The nanobody covered a mostly helical surface of its target, a co-chaperone DjlA N-terminal domain-containing protein from a Verrucomicrobiota bacterium. Charged and polar side chains there lay alongside a few aromatic and aliphatic ones. No measurements enter this account, as every structure and outcome was computed.

Target sequence: MPSLIKKLFGKSDASAQKDGLTQPQREAIVDLLSYCMYADNFVFLAENRFITDTVAKFDWDPKIPFDQFSVRSIANARNATESQVYRDQFLASIRDRLDTAAVKGQALELCHELFLADGARSEEEDAMLQNLRKLLE

Starting nanobody sequence: EVQLVESGGGVVQPGGSLRLSCAASGFTFSRYSMYWYRQAAGIERELIASIYKDGGTSYVDSVKGRFTISRDNSENTMYLQMNSLRAEDTGLYYCATSLIEGSNFEIVWGQGTLVTVSS

In the starting model, binder loops CDR1 and CDR2 met the target helix between Gln89 and Asp96. CDR3 reached target Phe69, Arg72, Asn76, Tyr86, Gln89 and Phe90, while the framework rested against target Val85 and Asp88. Residues are numbered sequentially along each chain, not by an antibody scheme. Each candidate carried binder mutations made in the best design so far, called the parent sequence.

## Candidate 1

Ser98 to His was combined with Ser103 to Glu. In CDR3, Ser98 had touched target Gln89, and Ser103 target Phe69, Arg72 and Asn76. Predicted binding trailed far behind that of the parent sequence. No reliable pose emerged, so contacts could not explain the loss.

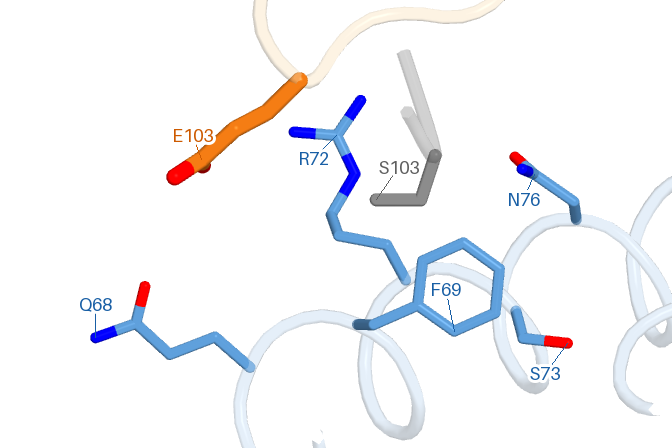
Ser103 to Glu, overlaid on the parent pose near target Phe69, Arg72 and Asn76, with the old side chain gray, the new one orange and target residues blue. In every panel, a dashed line is a polar contact in that particular model; a bond that most other predictions lack is treated as absent in the text.

## Candidate 2

Asp54 to Ala changed a CDR2 residue salt-bridged to target Arg95, and Ser103 to Arg changed the serine beside target Phe69, Arg72 and Asn76. In silico, affinity declined relative to the parent sequence. Ala54 made no lasting contact, while Arg103 lay against target Ile64 and Arg72. Losing the salt bridge or bringing two arginines together may have been costly.

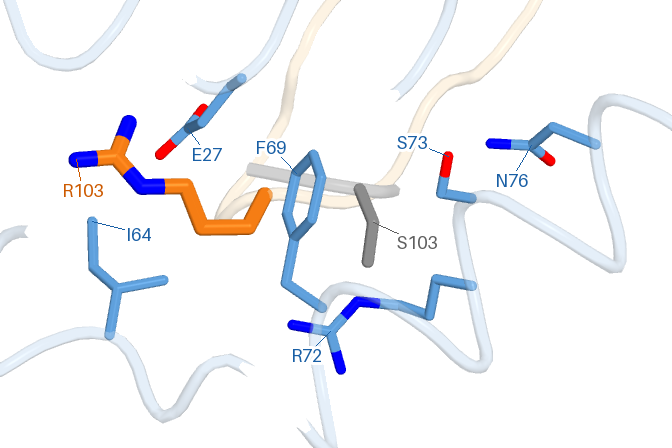
Ser103 to Arg, with target Ile64, Phe69, Arg72 and Asn76.

## Candidate 3

The single mutation Tyr35 to His altered a CDR1 residue that had rested on target Gln89 and Ala92. Modelled association was strongly favored over that of the parent sequence, and His35 was carried forward. The histidine touched only Gln89, but binder Lys53 and Asp54 gained salt bridges to target Asp99 and Lys104, respectively, and binder Ser98 gained a hydrogen bond to the Gln89 backbone. The compact imidazole ring may have let the loops seat better against the helix.

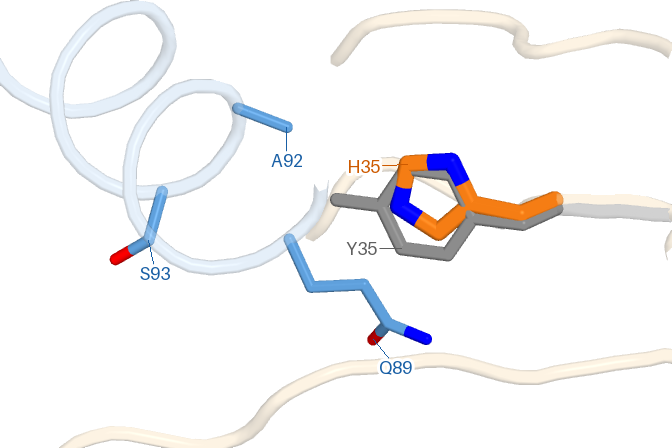
Tyr35 to His, with target Gln89, Ala92 and Ser93.

## Candidate 4

Ser98 to His was paired with Asn104 to Trp. Ser98 had hydrogen-bonded to target Gln89, whereas Asn104, also in CDR3, only grazed target Arg72. Computed binding fell short of that of the parent sequence. His98 met target Ala92 and Ser93 and hydrogen-bonded to Asp96, and Trp104 leaned on Arg72. These gains apparently did not make up for the lost bonds to Gln89.

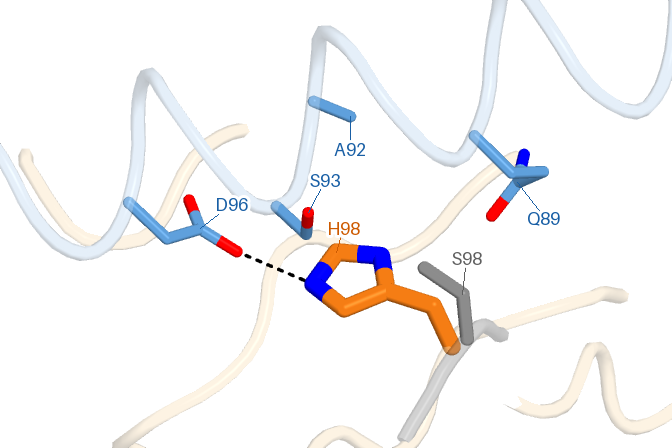
Ser98 to His, with target Gln89, Ala92, Ser93 and Asp96.

## Candidate 5

His35 to Asn accompanied Lys53 to His. His35 had contacted target Gln89, and Lys53 in CDR2 had engaged target Asp96 and Asp99. Predicted affinity dropped sharply relative to the parent sequence. Asn35 hydrogen-bonded to Gln89 and His53 to Asp96, but the Asp99 salt bridge disappeared. A largely neutral histidine probably suited this acidic patch less well, although losing the ring at position 35 may also have mattered.

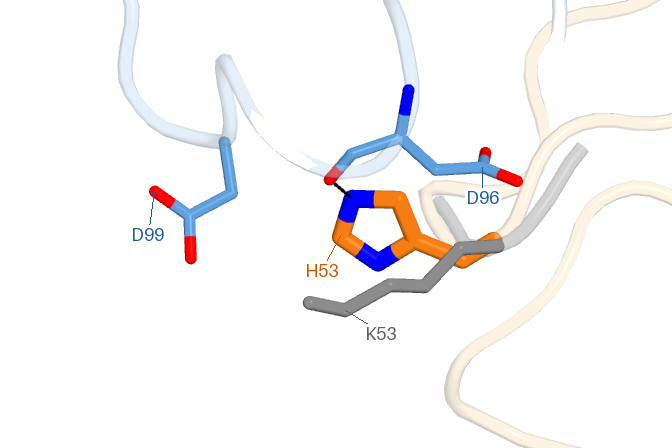
Lys53 to His, with target Asp96 and Asp99.

## Candidate 6

Asp54 to Glu was introduced with Ile100 to Tyr. Asp54 had formed salt bridges with target Arg95 and Lys104, and Ile100 in CDR3 had rested on target Arg97. Association was predicted to be favored over that of the parent sequence, and both mutations were kept. Glu54 retained only the Arg95 bridge, while Tyr100 lay against target Glu27 and Arg97 and hydrogen-bonded to both. A ring tipped with a hydroxyl plausibly suited these long, charged side chains, though neither mutation was tested alone.

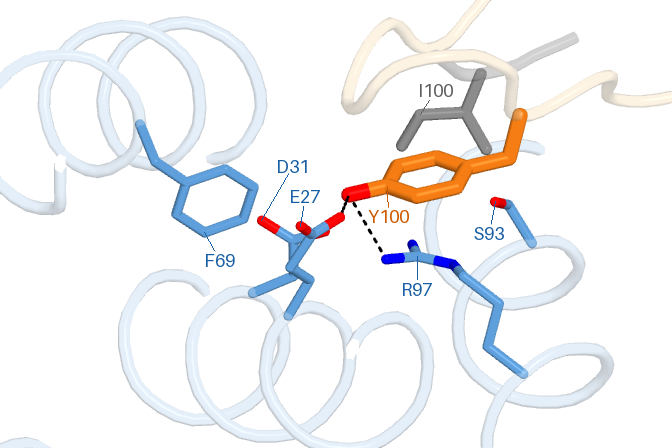
Ile100 to Tyr, with target Glu27, Asp31 and Arg97.

## Candidate 7

Phe105 to Ser and Ile107 to Thr made two CDR3 positions polar. Phe105 had sat among target Asn76, Tyr86, Gln89, Phe90 and Ser93, and Ile107 against Tyr86 and Gln89. Modelled binding lagged far behind that of the parent sequence. The binder could not be placed with confidence. Removal of the well-surrounded phenyl ring was a likely, but unisolated, cause.

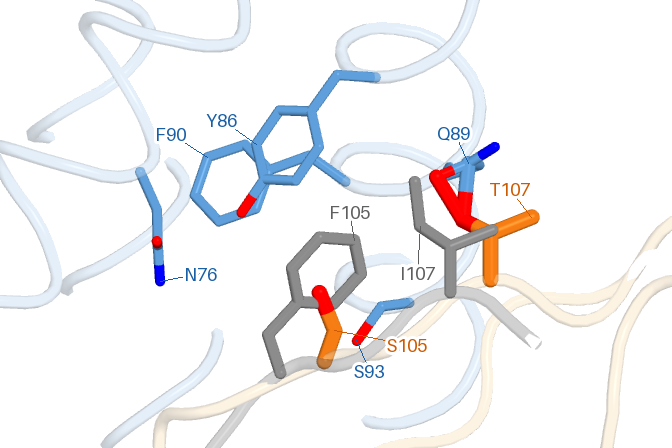
Phe105 to Ser and Ile107 to Thr, with target Asn76, Tyr86, Gln89 and Phe90.

## Candidate 8

Tyr32 to Trp and Ser33 to Ala altered CDR1. Tyr32 had only brushed target Asp96, whereas Ser33 had hydrogen-bonded to it through both backbone and side chain. In silico, affinity declined steeply from that of the parent sequence. Trp32 remained peripheral, and Ala33 touched Asp96 without either bond. The target carboxylate probably needed the polar partner that serine had supplied.

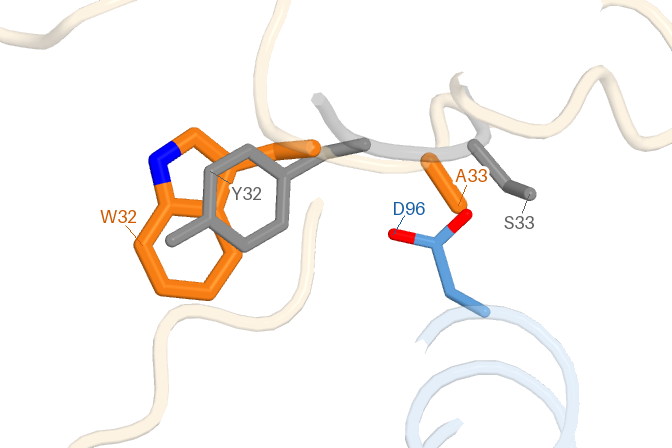
Tyr32 to Trp and Ser33 to Ala, with target Asp96.

## Candidate 9

Glu54 to Asp, a reversion, was coupled with Leu99 to Asn in CDR3. Glu54 had paired with target Arg95, and Leu99 had no persistent target contact. Computed association was disfavored relative to the parent sequence. Asp54 bridged target Arg95 and Lys104, and Asn99 stayed unengaged. However, binder Ser98 lost its bond to the target Gln89 backbone, and binder Tyr100 its bond to target Glu27, suggesting that the mutation between them disturbed the loop.

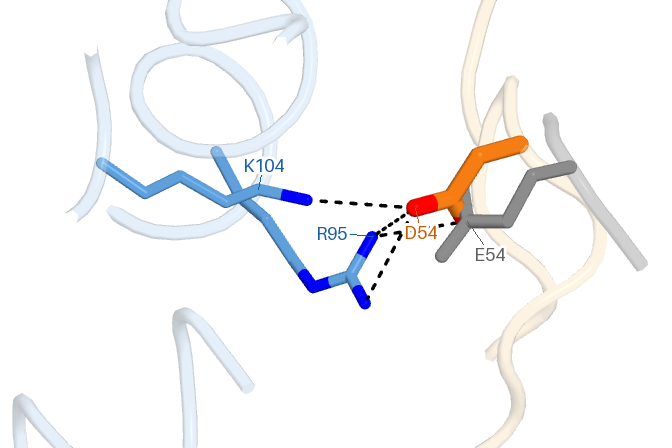
Glu54 to Asp, with target Arg95 and Lys104.

## Candidate 10

Thr97 to His and Ile107 to His changed the two ends of CDR3. Thr97 had scarcely reached target Gln89, while Ile107 had lain against target Tyr86 and Gln89. Predicted binding was far weaker than that of the parent sequence. No dependable pose was obtained, so crowding of Gln89 by the two rings remained conjecture.

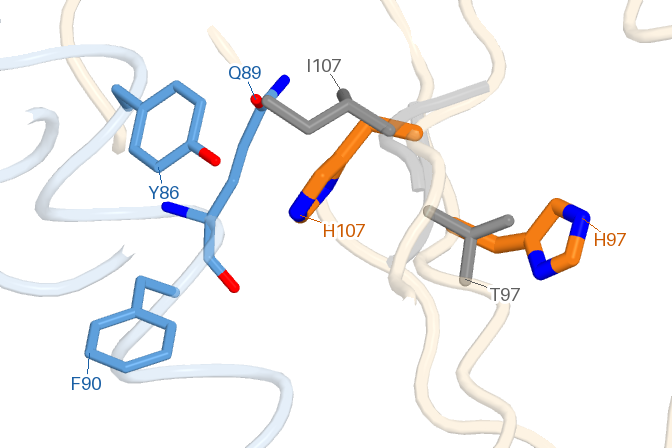
Thr97 to His and Ile107 to His, with target Tyr86, Gln89 and Phe90.

## Candidate 11

Ser98 to Arg was combined with Tyr100 to Phe. Ser98 had hydrogen-bonded to target Gln89 and touched Ser93, and Tyr100 had bonded to target Glu27 and Arg97. Modelled affinity fell greatly relative to the parent sequence, and the binding geometry was left uncertain. Arginine may have been too long for a site so near the helix, and phenylalanine lacked the hydrogen-bonding hydroxyl.

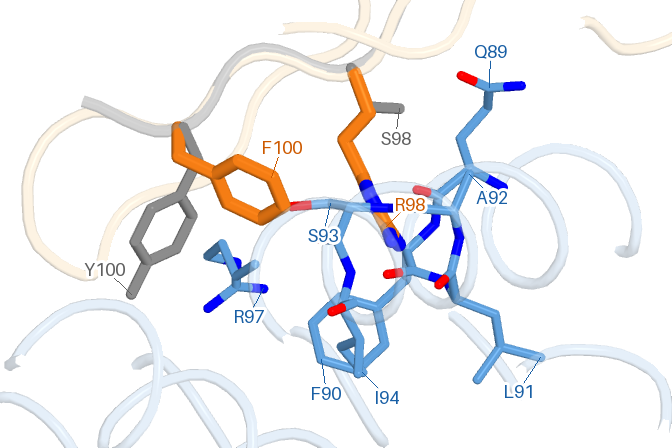
Ser98 to Arg and Tyr100 to Phe, overlaid on the parent pose near target Gln89, Ser93 and Arg97.

## Candidate 12

Ser98 to Asn was paired with Ser103 to Thr. Ser98 had contacted target Gln89 and Ser93, and Ser103 had touched target Phe69 and hydrogen-bonded to Glu27 and Arg72. Predicted association was strongly disfavored relative to the parent sequence. Asn98 still bonded to Gln89, though not to its backbone, and Thr103 contacted only Arg72. Binder Tyr100 lost its hydrogen bonds to target Glu27 and Arg97, suggesting that added bulk at either site displaced CDR3.

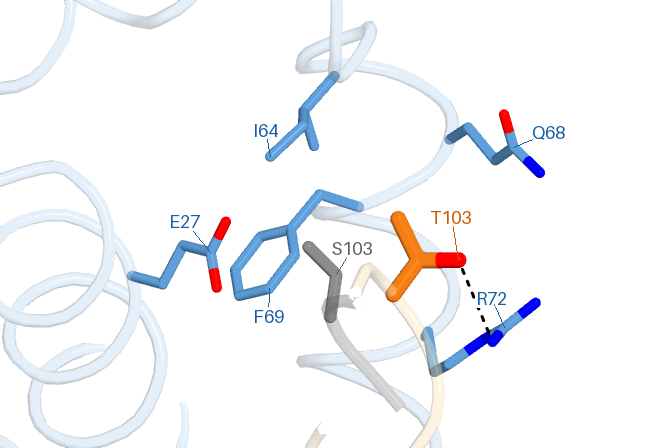
Ser103 to Thr, with target Glu27, Phe69 and Arg72.

## Candidate 13

Ser98 to Asn was next made alone, replacing the serine against target Gln89 and Ser93. Computed binding trailed that of the parent sequence by a wide margin. Asn98 touched both residues but lacked the bond to the Gln89 backbone, and binder Tyr100 again lost its bonds to target Glu27 and Arg97. This mutation was thus sufficient for a large loss, probably because even a modestly larger side chain shifted the loop.

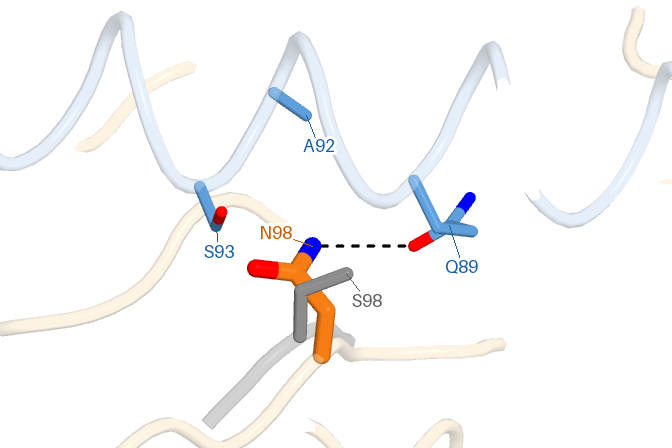
Ser98 to Asn, with target Gln89, Ala92 and Ser93.

## Candidate 14

His35 to Tyr restored the starting residue, alongside Lys53 to Ser. His35 had touched target Gln89, and Lys53 had bonded to the target Asp96 backbone and paired with Asp99. In silico, affinity declined sharply relative to the parent sequence. Tyr35 regained target Ala92 and Ser53 hydrogen-bonded to Asp96, but the Asp99 bridge was lost and binder Glu54 lay near the like-charged Asp96. Poorer charge pairing probably compounded the earlier disadvantage of Tyr35.

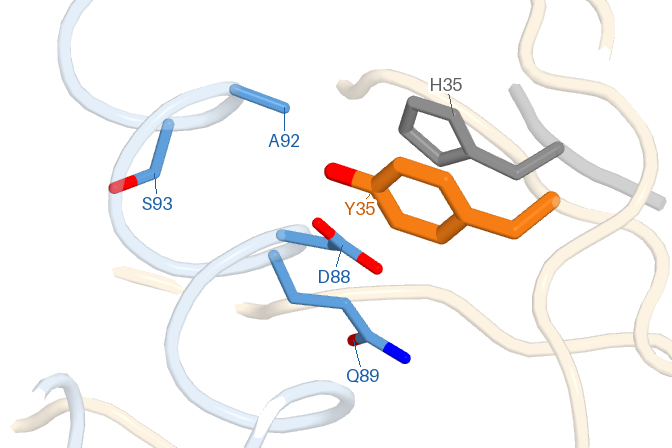
His35 to Tyr, with target Asp88, Gln89 and Ala92.

## Candidate 15

Ser98 to Ile accompanied Tyr100 to Ala. Ser98 had hydrogen-bonded to target Gln89, and Tyr100 to target Glu27 and Arg97. Modelled association was much less favorable than for the parent sequence. No trustworthy pose was available, but neither new side chain could form hydrogen bonds, and the branched isoleucine may have crowded the helix.

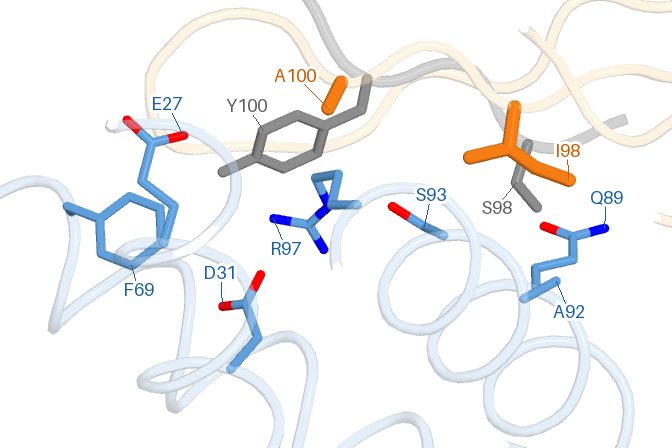
Ser98 to Ile and Tyr100 to Ala, with target Glu27, Gln89, Ser93 and Arg97.

## Candidate 16

Gly102 to Asn and Ile107 to Ser both lay in CDR3. Gly102 had skimmed target Arg72, and Ile107 had rested on target Tyr86 and Gln89. Predicted binding surpassed that of the parent sequence, and both mutations were retained.

Asn102 still only grazed Arg72, whereas Ser107 hydrogen-bonded to Gln89. Binder Thr97 gained a backbone bond to Gln89, and binder Asn104 engaged target Arg72 and Asn76, although binder His35 lost its Gln89 contact and Ser98 a hydrogen bond to that residue. A small hydroxyl side chain may have suited the glutamine amide, or replacing glycine may have steadied the loop.

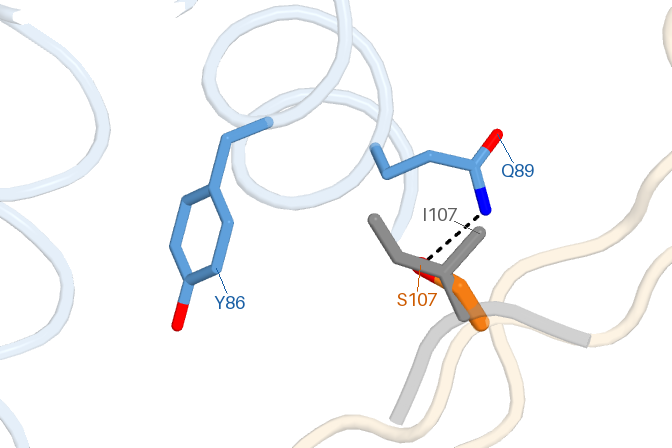
Ile107 to Ser, with target Tyr86 and Gln89.

## Final design and target preferences

Candidate 16 was the best design overall, with predicted binding far above that of the starting nanobody. It carried Tyr35 to His, Asp54 to Glu, Ile100 to Tyr, Gly102 to Asn and Ile107 to Ser.

Final sequence: EVQLVESGGGVVQPGGSLRLSCAASGFTFSRYSMHWYRQAAGIERELIASIYKEGGTSYVDSVKGRFTISRDNSENTMYLQMNSLRAEDTGLYYCATSLYENSNFESVWGQGTLVTVSS

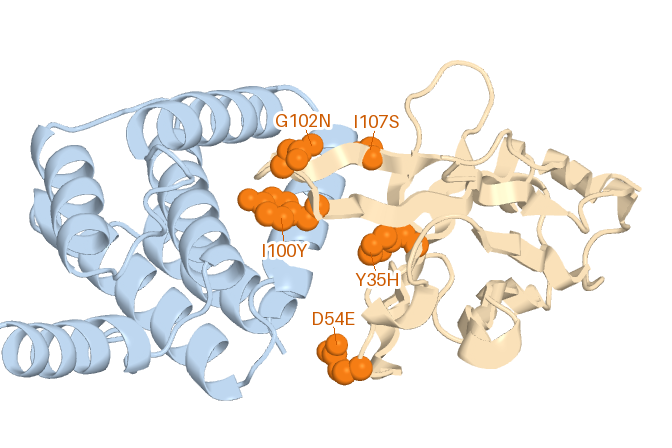
The final complex, with the target pale blue, the binder pale orange and side chains that differ from the start as orange spheres.

The predictions favored small hydroxyl side chains against the target helix, with binder Ser98 and Ser107 at target Gln89 and binder Ser33 at target Asp96. In CDR2 they favored complementary charges, with Lys53 near target Asp96 and Asp99, and Glu54 against target Arg95. The preferred CDR3 placed Phe105 against target Tyr86 and Phe90, Tyr100 against target Glu27 and Arg97, and polar Ser103 and Asn104 beside target Arg72.

Only two preferences were isolated by single mutations: histidine over tyrosine at binder position 35, and serine over asparagine at 98. Every candidate with a larger residue at 98 fared worse, making that the clearest change to avoid. Less certainly, because the mutations came in pairs, the predictions also disfavored enlarging binder Ser103, neutralizing position 53 or 54, and removing the Phe105 ring or the hydroxyl of Ser33 or Tyr100.